The target is YgiN, a quinol monooxygenase from Pseudomonadota.

Target sequence, whose residues are written below without a prefix: MTIIVAGKLLLKAGMREEFIEKSIPAILLARQNKACVDFSVSPDSVDANRVNIFEQWTTEEALTKFRDSGPESDTLSMVEVVDIKEFTL

Starting binder, an antibody Fv with heavy-chain residues marked H: and light-chain residues marked L:, each chain numbered straight through from 1: VH: QVQLVQSGSELKKPGASVKVSCKASGYDFKDYKMNWVRQAPGQGLEWMGWILAGMGKSTYAQGFTGRFVFSLDTSVSTAYLQISSLKAEDTAVYYCARDRTSMYFYTTYSSGMGVWGQGTTVTVSS VL: DIQMTQSPSTLSASVGDRVTITCRASQSISTWLAWYQQKPGKAPKLLIYKAKFLESGVPSRFSGSGSGTEFTLTISSLQPDDFATYYCQQGYEEPLTFGQGTKLEIK

The two are predicted to dock like this:
Amino acid sequence: MTIIVAGKLLLKAGMREEFIEKSIPAILLARQNKACVDFSVSPDSVDANRVNIFEQWTTEEALTKFRDSGPESDTLSMVEVVDIKEFTL
Amino acid sequence: QVQLVQSGSELKKPGASVKVSCKASGYDFKDYKMNWVRQAPGQGLEWMGWILAGMGKSTYAQGFTGRFVFSLDTSVSTAYLQISSLKAEDTAVYYCARDRTSMYFYTTYSSGMGVWGQGTTVTVSS
Amino acid sequence: DIQMTQSPSTLSASVGDRVTITCRASQSISTWLAWYQQKPGKAPKLLIYKAKFLESGVPSRFSGSGSGTEFTLTISSLQPDDFATYYCQQGYEEPLTFGQGTKLEIK
């Protein structure tokens, strides 16, 4: 089974670098999970207020556990638009 | 330990307004979506919409885009439902319910409503 | 809007029975399906989230399965505390929608 989570976040002006820095603990935790093939939070090359999200997971169980037990974050206040989708292949 | 405590039952006349409160405790209020769910007497559950406390954004189901307003007071971790111009058909139990948190990246999906308030009965009669 | 249809509407069963309740979505919702139990005068209680995951504190005799458009809630050995109304709810897209409910009665 392959689960892709992908899309974009639009952030408040000037918040992108702080957002990415605060995301690093979650990225590292996900990448240590054997069911996580990849997990990235990347700056967009065109829109300075945009980050691009990509996740690939091999099991729904591991993704669900990660979502339930991941570190709390105060990054929601930096986000204006969430456009992220999940695809099962 | 996670709790949602709603305000008490209301008896109202048609045309009046009501404001139902839902006080949250035991978790970080800004990290979760708060759903509002209606149940008319003898009927099933009906989703009214939600408010995402961390972003301050609301979505209303189509039948609830007029007289129904969701709001928050984050300083006291409380969500509100205001219903104006009450009609007899608004008679129901109104629930607040916290959606599960996965990650902030999943705000457009619901994996389920894990914590519910006790419900507030609003009765509208002449 | 995604319509959720439960069957049966009413189910009579005895303590110890294995019961199955089904929920059908009008279009694919992947695995974004929750099951709730509600007793008279009480708020609903989440049993199953994401089609198959058991909520904390819910007895293991409850299980969920399915994906796409067809989903089932199973109680492997019915207990007296299980007589209630059960609802499914899709969480795939707004507006979120519930099934009409299945009333499980003692026979």

The structures and the effects on binding described here are computed by a structural model; they are likely, but nobody has verified them in the laboratory.

How does the variant with W to R at position L:32, in the first light-chain CDR, compare with the reference in its affinity for the target? It is predicted to fall far short, so the reference stays. L:W32 only grazes target residues R67 and E86, and the model cannot place the new R side chain with any confidence. A plausible inference is that this spot suits a broad aromatic ring better than a flexible charged chain, even with the acidic E86 close by.

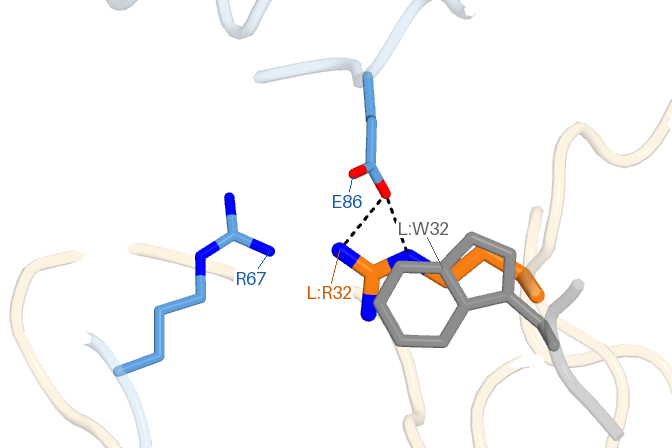
W to R at position L:32, with the old side chain in gray, the new one in orange and target residues R67 and E86 in blue. Only one of the repeated predictions is pictured each time, with dashes for its possible hydrogen bonds; a bond that most other predictions lack is treated as absent in the text.

Is the pair Y to W at position H:104, in the third heavy-chain CDR, and T to I at position L:31, in the first light-chain CDR, an upgrade over the reference? No, it is predicted to be a sideways move, and the reference stays. H:W104 packs against A26, G70 and P71, where H:Y104 only brushed L76. L:I31 still packs on E60 but gives up the hydrogen bond that L:T31 made there. Elsewhere, L:K50 trades its salt bridge with E86 for a hydrogen bond to T64, and H:T108 gains one to the backbone of I84. The likely reading is that gains and losses roughly cancel.

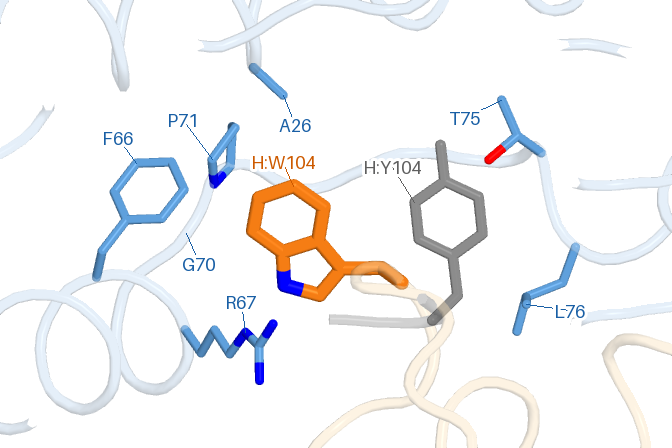
Y to W at position H:104, drawn with target residues A26, F66, R67, G70, P71, T75 and L76.

Suppose a binder must be at least as good as the reference. Does the variant with Y to H at position H:109, in the third heavy-chain CDR, and S to K at position L:30, in the first light-chain CDR, clear that bar? No, it is predicted to fall far short, and the reference stays. H:Y109 packs on K85 and E86 and hydrogen-bonds to the backbone of E86, while L:S30 has no lasting contact with the target. Neither new side chain is placed confidently. Losing the tyrosine's contacts may well matter, but the trial cannot separate the two substitutions.

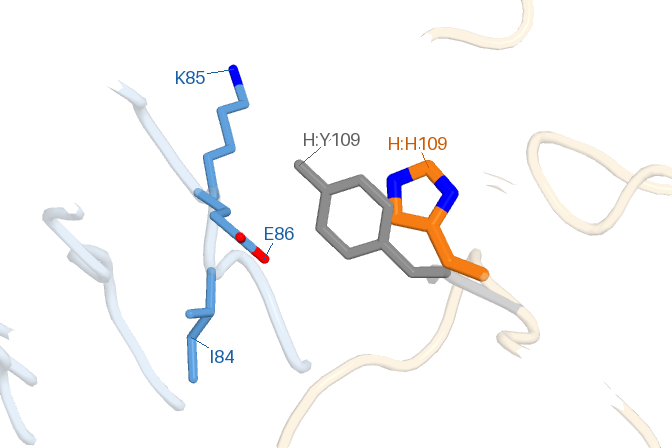
Y to H at position H:109, drawn with target residues I84, K85 and E86.

Do three light-chain substitutions together, S to I at position L:30 and W to H at position L:32 in the first CDR, and F to Q at position L:53 in the second, reduce affinity for the target? Yes, affinity is predicted to decrease, and the reference stays. L:F53 packs on E60, E61 and T64, whereas L:Q53 holds no steady contact. L:I30 and L:H32 merely graze E86. New hydrogen bonds from H:K30 to the backbone of S73 and from H:T108 to the backbone of I84 do not make up the difference. The lost packing at L:53 is a likely contributor, though the three changes are not separated.

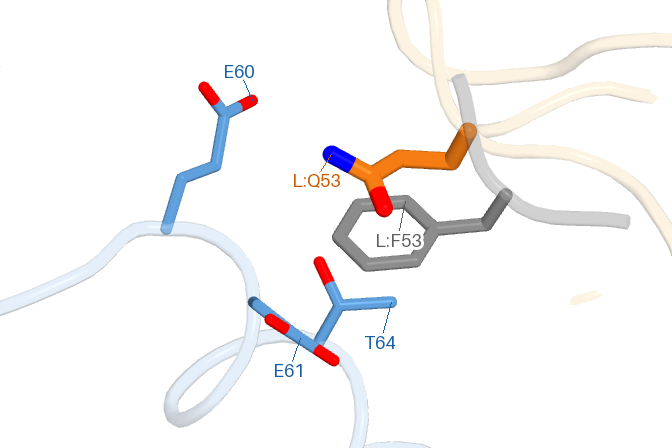
F to Q at position L:53, drawn with target residues E60, E61 and T64.

How should the variant with Y to F at position L:49, a framework residue beside the second light-chain CDR, rank against the reference? Above it, by prediction, and it becomes the new reference. The substitution removes a single hydroxyl. L:Y49 hydrogen-bonds to D68; L:F49 gives that up and packs on T64 instead. Elsewhere, H:Y106 now packs on V5, H:T107 on V82 and L:W32 on E86. The inference is that this added packing outweighs one lost polar contact.

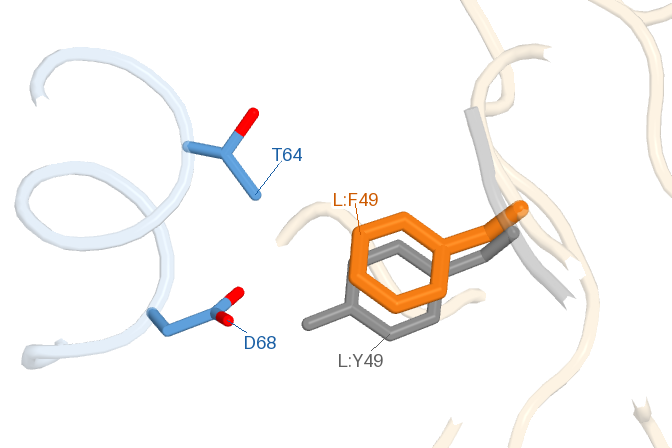
Y to F at position L:49, drawn with target residues T64 and D68.

Is F to V at position L:53, in the second light-chain CDR, favourable or unfavourable for binding? Unfavourable, and by a large predicted margin, so the reference stays. L:F53 packs on E60 and E61, but the smaller L:V53 makes no steady contact. The neighbouring L:K52 also loses its salt bridge with E61, and H:M55 no longer packs on E80. V is still nonpolar, so the likely shortfall is in size and aromatic surface.

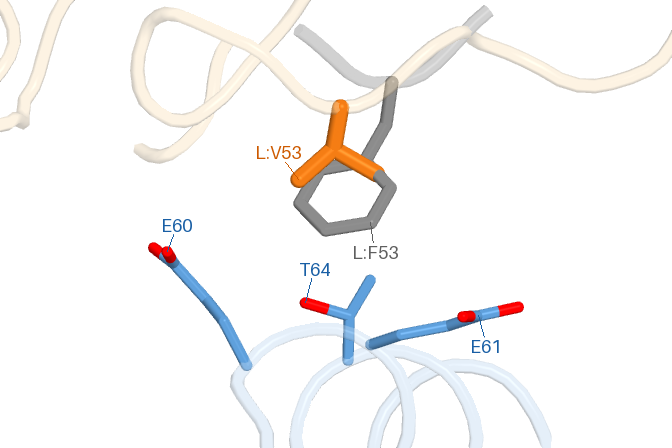
F to V at position L:53, drawn with target residues E60, E61 and T64.

How does the variant with L to W at position H:52, in the second heavy-chain CDR, compare with the reference in affinity? It is predicted to fall short, and the reference stays. H:L52 has no steady contact, while H:W52 packs on V82. Meanwhile H:Y106 leaves V5 and R67, including its hydrogen bond to R67, for L9, F19 and a hydrogen bond to T75. These contacts do not explain the drop, since as much seems gained as lost.

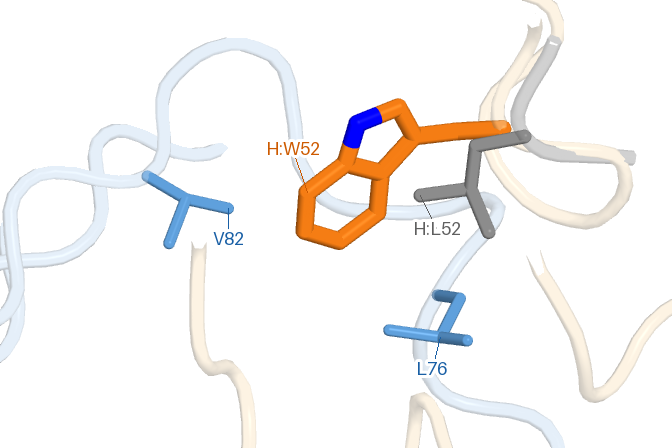
L to W at position H:52, drawn with target residues L76 and V82.

Is Y to Q at position H:104, in the third heavy-chain CDR, an upgrade over the reference? No, it is predicted to be a sideways move, and the reference stays. H:Y104 hydrogen-bonds to S23; H:Q104 instead packs on E72 and hydrogen-bonds to the backbone of S73. H:Y106 makes the same move as in the previous trial, from V5 and R67 to L9, F19 and T75. One polar contact replaces another, which probably accounts for the near-even result.

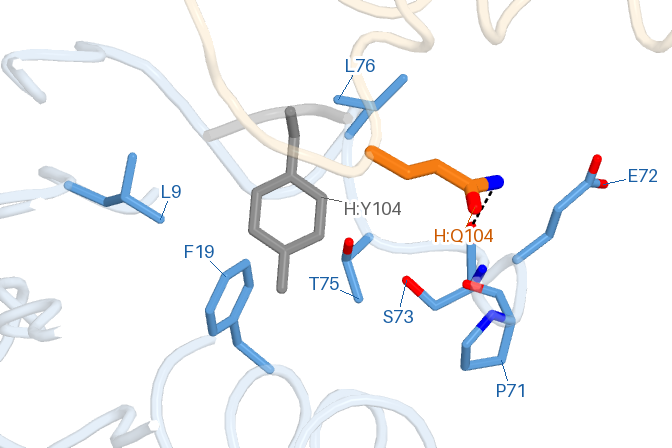
Y to Q at position H:104, drawn with target residues L9, F19, P71, E72, S73, T75 and L76.

Suppose again that a binder must at least equal the reference. Does the variant with Y to N at position H:104 and Y to F at position H:106, both in the third heavy-chain CDR, clear the bar? Yes, it is predicted to surpass it, and it becomes the new reference. H:N104 makes only light contact with residues E72 to L76, in place of the tyrosine's hydrogen bond to S23. H:Y106 packs on V5 and R67 and hydrogen-bonds to R67, while H:F106 packs among L9, F19, L76, V79 and V82. H:T108 now packs on V82 and hydrogen-bonds to the backbone of I84, though H:M55 loses E80 and H:T107 loses V82. A fully nonpolar ring plausibly suits this greasy pocket, but the pair was tested only together.

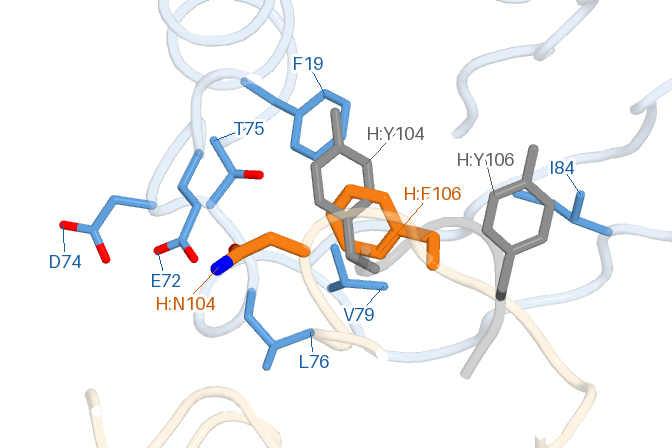
Y to F at position H:106 and Y to N at position H:104, drawn with target residues F19, E72, D74, T75, L76, V79 and I84.

Do K to A at position H:30, in the first heavy-chain CDR, and N to F at position H:104, in the third, reduce affinity when combined? Yes, a large decrease is predicted, and the reference stays. H:K30 forms a salt bridge with D74, which H:A30 cannot do; it just grazes L76. H:F104 packs on A26 and S73, but H:T108 loses both its packing on V82 and its hydrogen bond to the backbone of I84. The missing salt bridge is a reasonable suspect, not a proven one, because both positions changed.

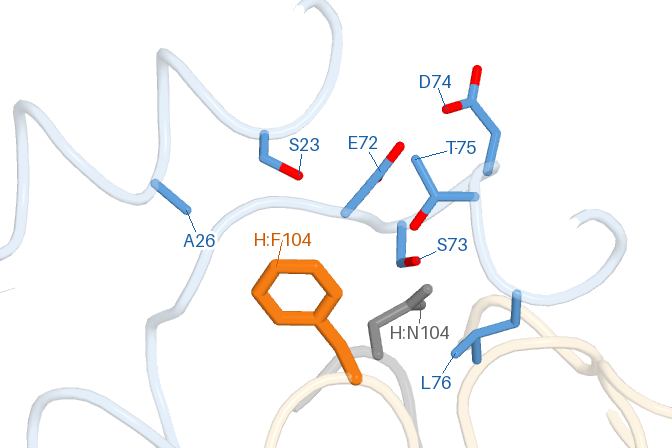
N to F at position H:104, drawn with target residues S23, A26, E72, S73, D74, T75 and L76.

How should the variant with T to L at position H:108 and Y to E at position H:109, both in the third heavy-chain CDR, plus F to P at framework position L:49, rank against the reference? Below it, by prediction, and the reference stays. H:L108 keeps its packing on V82 but not the hydrogen bond to the backbone of I84. H:E109 keeps the hydrogen bond to the backbone of E86 but not the packing on K85 and E86. L:P49 loses T64, and H:R100 loses its salt bridge with D68. New contacts from H:T107 to R67, and from the backbone of L:Y92 to K85, do not compensate. Several lost contacts probably add up, and no single substitution can be blamed.

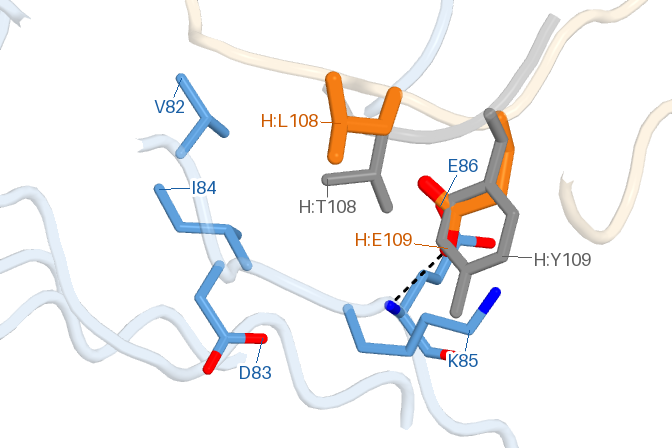
Y to E at position H:109 and T to L at position H:108, drawn with target residues V82, D83, I84, K85 and E86.

Is the trio of Y to R at position H:32, in the first heavy-chain CDR, Y to L at position H:109, in the third, and F to S at position L:53, in the second light-chain CDR, favourable or unfavourable? Unfavourable, with a large predicted loss, and the reference stays. H:Y32 has no steady contact to lose, but H:Y109 packs on K85 and E86 and hydrogen-bonds to the backbone of E86, and L:F53 packs on E60 and E61. None of the three replacements is placed confidently. Giving up two aromatic contacts at once is a likely cause, though the shares remain unknown.

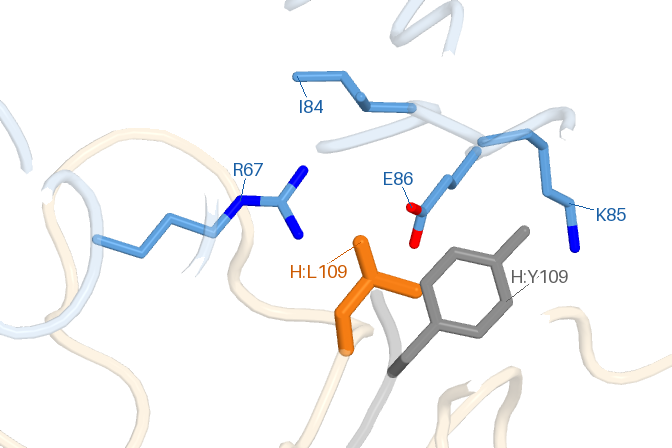
Y to L at position H:109, drawn with target residues R67, I84, K85 and E86.

How does the variant with Y to D at position H:32, in the first heavy-chain CDR, compare with the reference in affinity? It is predicted to fall far short, and the reference stays. Neither Y nor D touches the target steadily here. H:N104 gains a hydrogen bond to the backbone of S73, while H:T108 loses its own to the backbone of I84. So modest an exchange does not explain so large a drop; perhaps a charged side chain simply suits this place less well than a tyrosine.

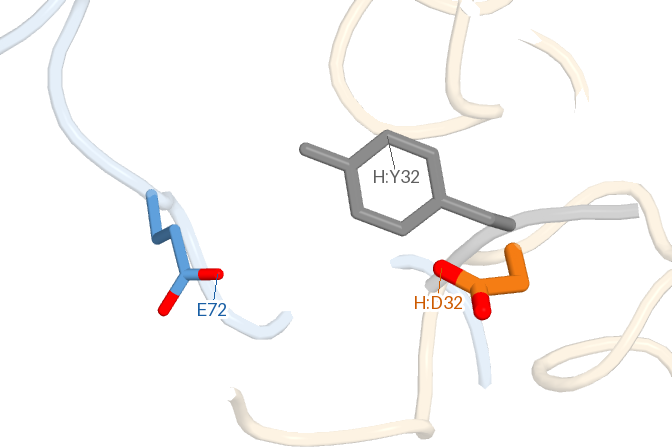
Y to D at position H:32, drawn with target residue E72.

Is the combination of T to N at position H:108, in the third heavy-chain CDR, W to F at position L:32, in the first light-chain CDR, and K to R at position L:52, in the second, an upgrade over the reference? Yes, it is predicted to be one, and it becomes the new reference. H:N108 still packs on V82 and now hydrogen-bonds to the backbone of both V82 and I84, where H:T108 reached only I84. L:F32 keeps the packing on E86, and L:R52 keeps the salt bridges with E60 and E61. The extra hydrogen bond is the clearest gain, but the trial does not isolate it.

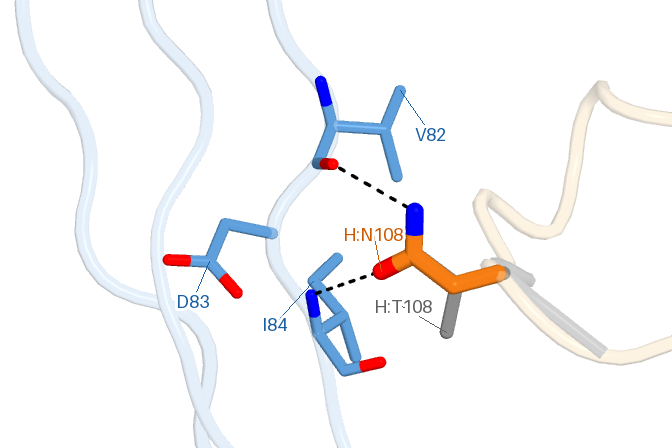
T to N at position H:108, drawn with target residues V82, D83 and I84.

Does the variant with F to R at position L:32, in the first light-chain CDR, and F to N at position L:53, in the second, match or beat the reference? No, it is predicted to fall far short, and the reference stays. L:F32 packs on E86 and L:F53 on E60 and E61; neither replacement is placed confidently. Swapping two aromatic rings for polar or charged chains probably strips away packing on this side, though the two effects cannot be told apart.

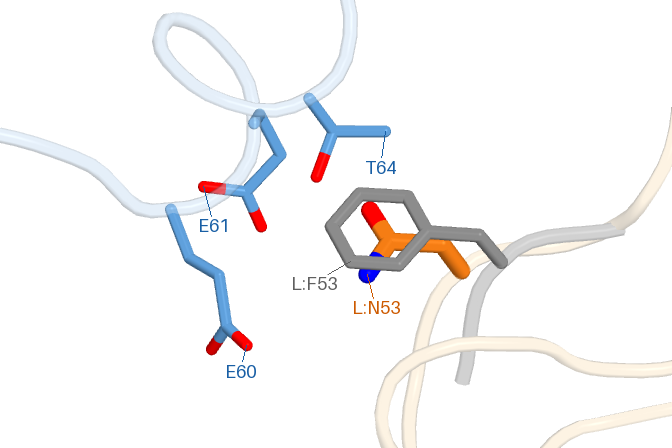
F to N at position L:53, drawn with target residues E60, E61 and T64.

Do N to H at position H:104, in the third heavy-chain CDR, and R to Y at position L:52, in the second light-chain CDR, reduce affinity together? Yes, a large decrease is predicted, and the reference stays. H:H104 packs on S73 and hydrogen-bonds to its backbone, which looks like a local gain. L:Y52, however, offers one hydrogen bond to E60 in place of salt bridges with E60 and E61, and H:K30 loses its salt bridge with D74. Less positive charge facing acidic residues is the likeliest reason, with the split between substitutions unresolved.

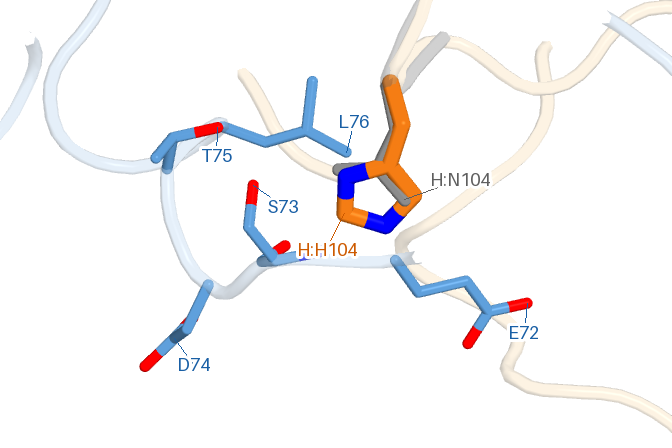
N to H at position H:104, drawn with target residues E72, S73, D74, T75 and L76.

How should the variant with F to L at position H:106, in the third heavy-chain CDR, rank against the reference? Below it, by prediction, and the reference stays. H:F106 packs on L9, F19, T75, L76, V79 and V82; H:L106 keeps only L9, F19 and V82. Both side chains are nonpolar, so the loss probably reflects the smaller surface of L.

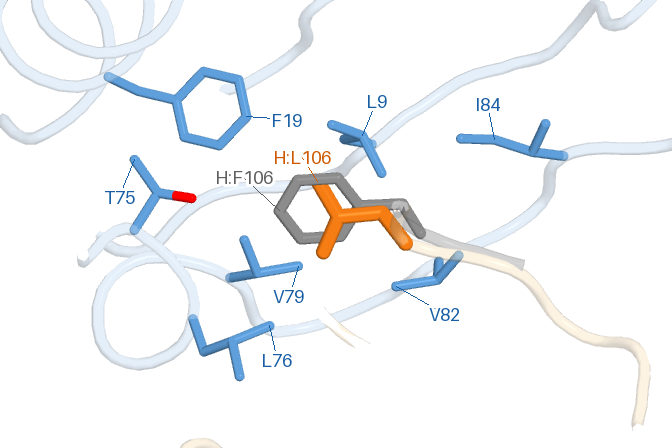
F to L at position H:106, drawn with target residues L9, F19, T75, L76, V79, V82 and I84.

The best design overall is the one reached with N at H:108, F at L:32 and R at L:52, which also carries F at L:49, N at H:104 and F at H:106. It is predicted to bind far better than the starting design.

Best design, heavy and light chains: VH: QVQLVQSGSELKKPGASVKVSCKASGYDFKDYKMNWVRQAPGQGLEWMGWILAGMGKSTYAQGFTGRFVFSLDTSVSTAYLQISSLKAEDTAVYYCARDRTSMNFFTNYSSGMGVWGQGTTVTVSS VL: DIQMTQSPSTLSASVGDRVTITCRASQSISTFLAWYQQKPGKAPKLLIFKARFLESGVPSRFSGSGSGTEFTLTISSLQPDDFATYYCQQGYEEPLTFGQGTKLEIK

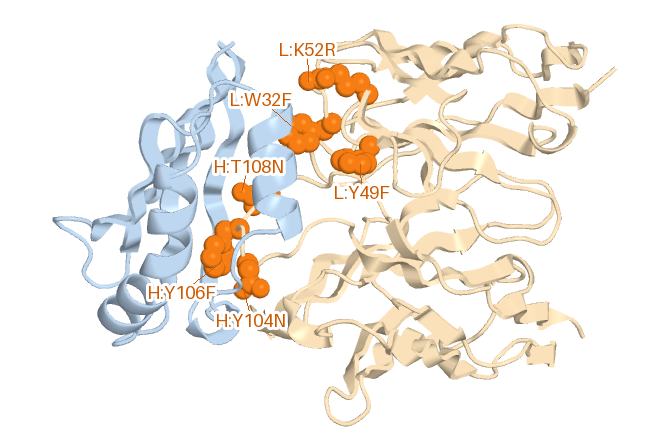
The whole final complex, with the target in pale blue, the binder in pale orange and the side chains that differ from the start as orange spheres.

What, then, do the predictions favor against this target? First, a large nonpolar ring at H:106, set among L9, F19, L76, V79 and V82; even L there is predicted to cost affinity. Second, F at L:53 against E60 and E61: V alone is predicted to be much worse, and Q, S and N all appear in losing combinations. Third, an aromatic ring at L:32 near E86, where R fails badly on its own, and F at L:49, which does better than Y.

Around these rings, the acidic surface calls for positive charge: H:K30 facing D74, H:R100 facing D68, L:K50 facing E60 and E86, and L:R52 facing E60 and E61. The support is contacts and mixed trials, not isolated tests. The same caution applies to keeping Y at H:109, and to N at H:108 for its hydrogen bonds to the V82 and I84 backbone.

H:104 looks more forgiving, since Q alone holds level. The things to avoid are D at H:32, W at H:52, and trading the light chain's aromatic contacts for small or polar side chains.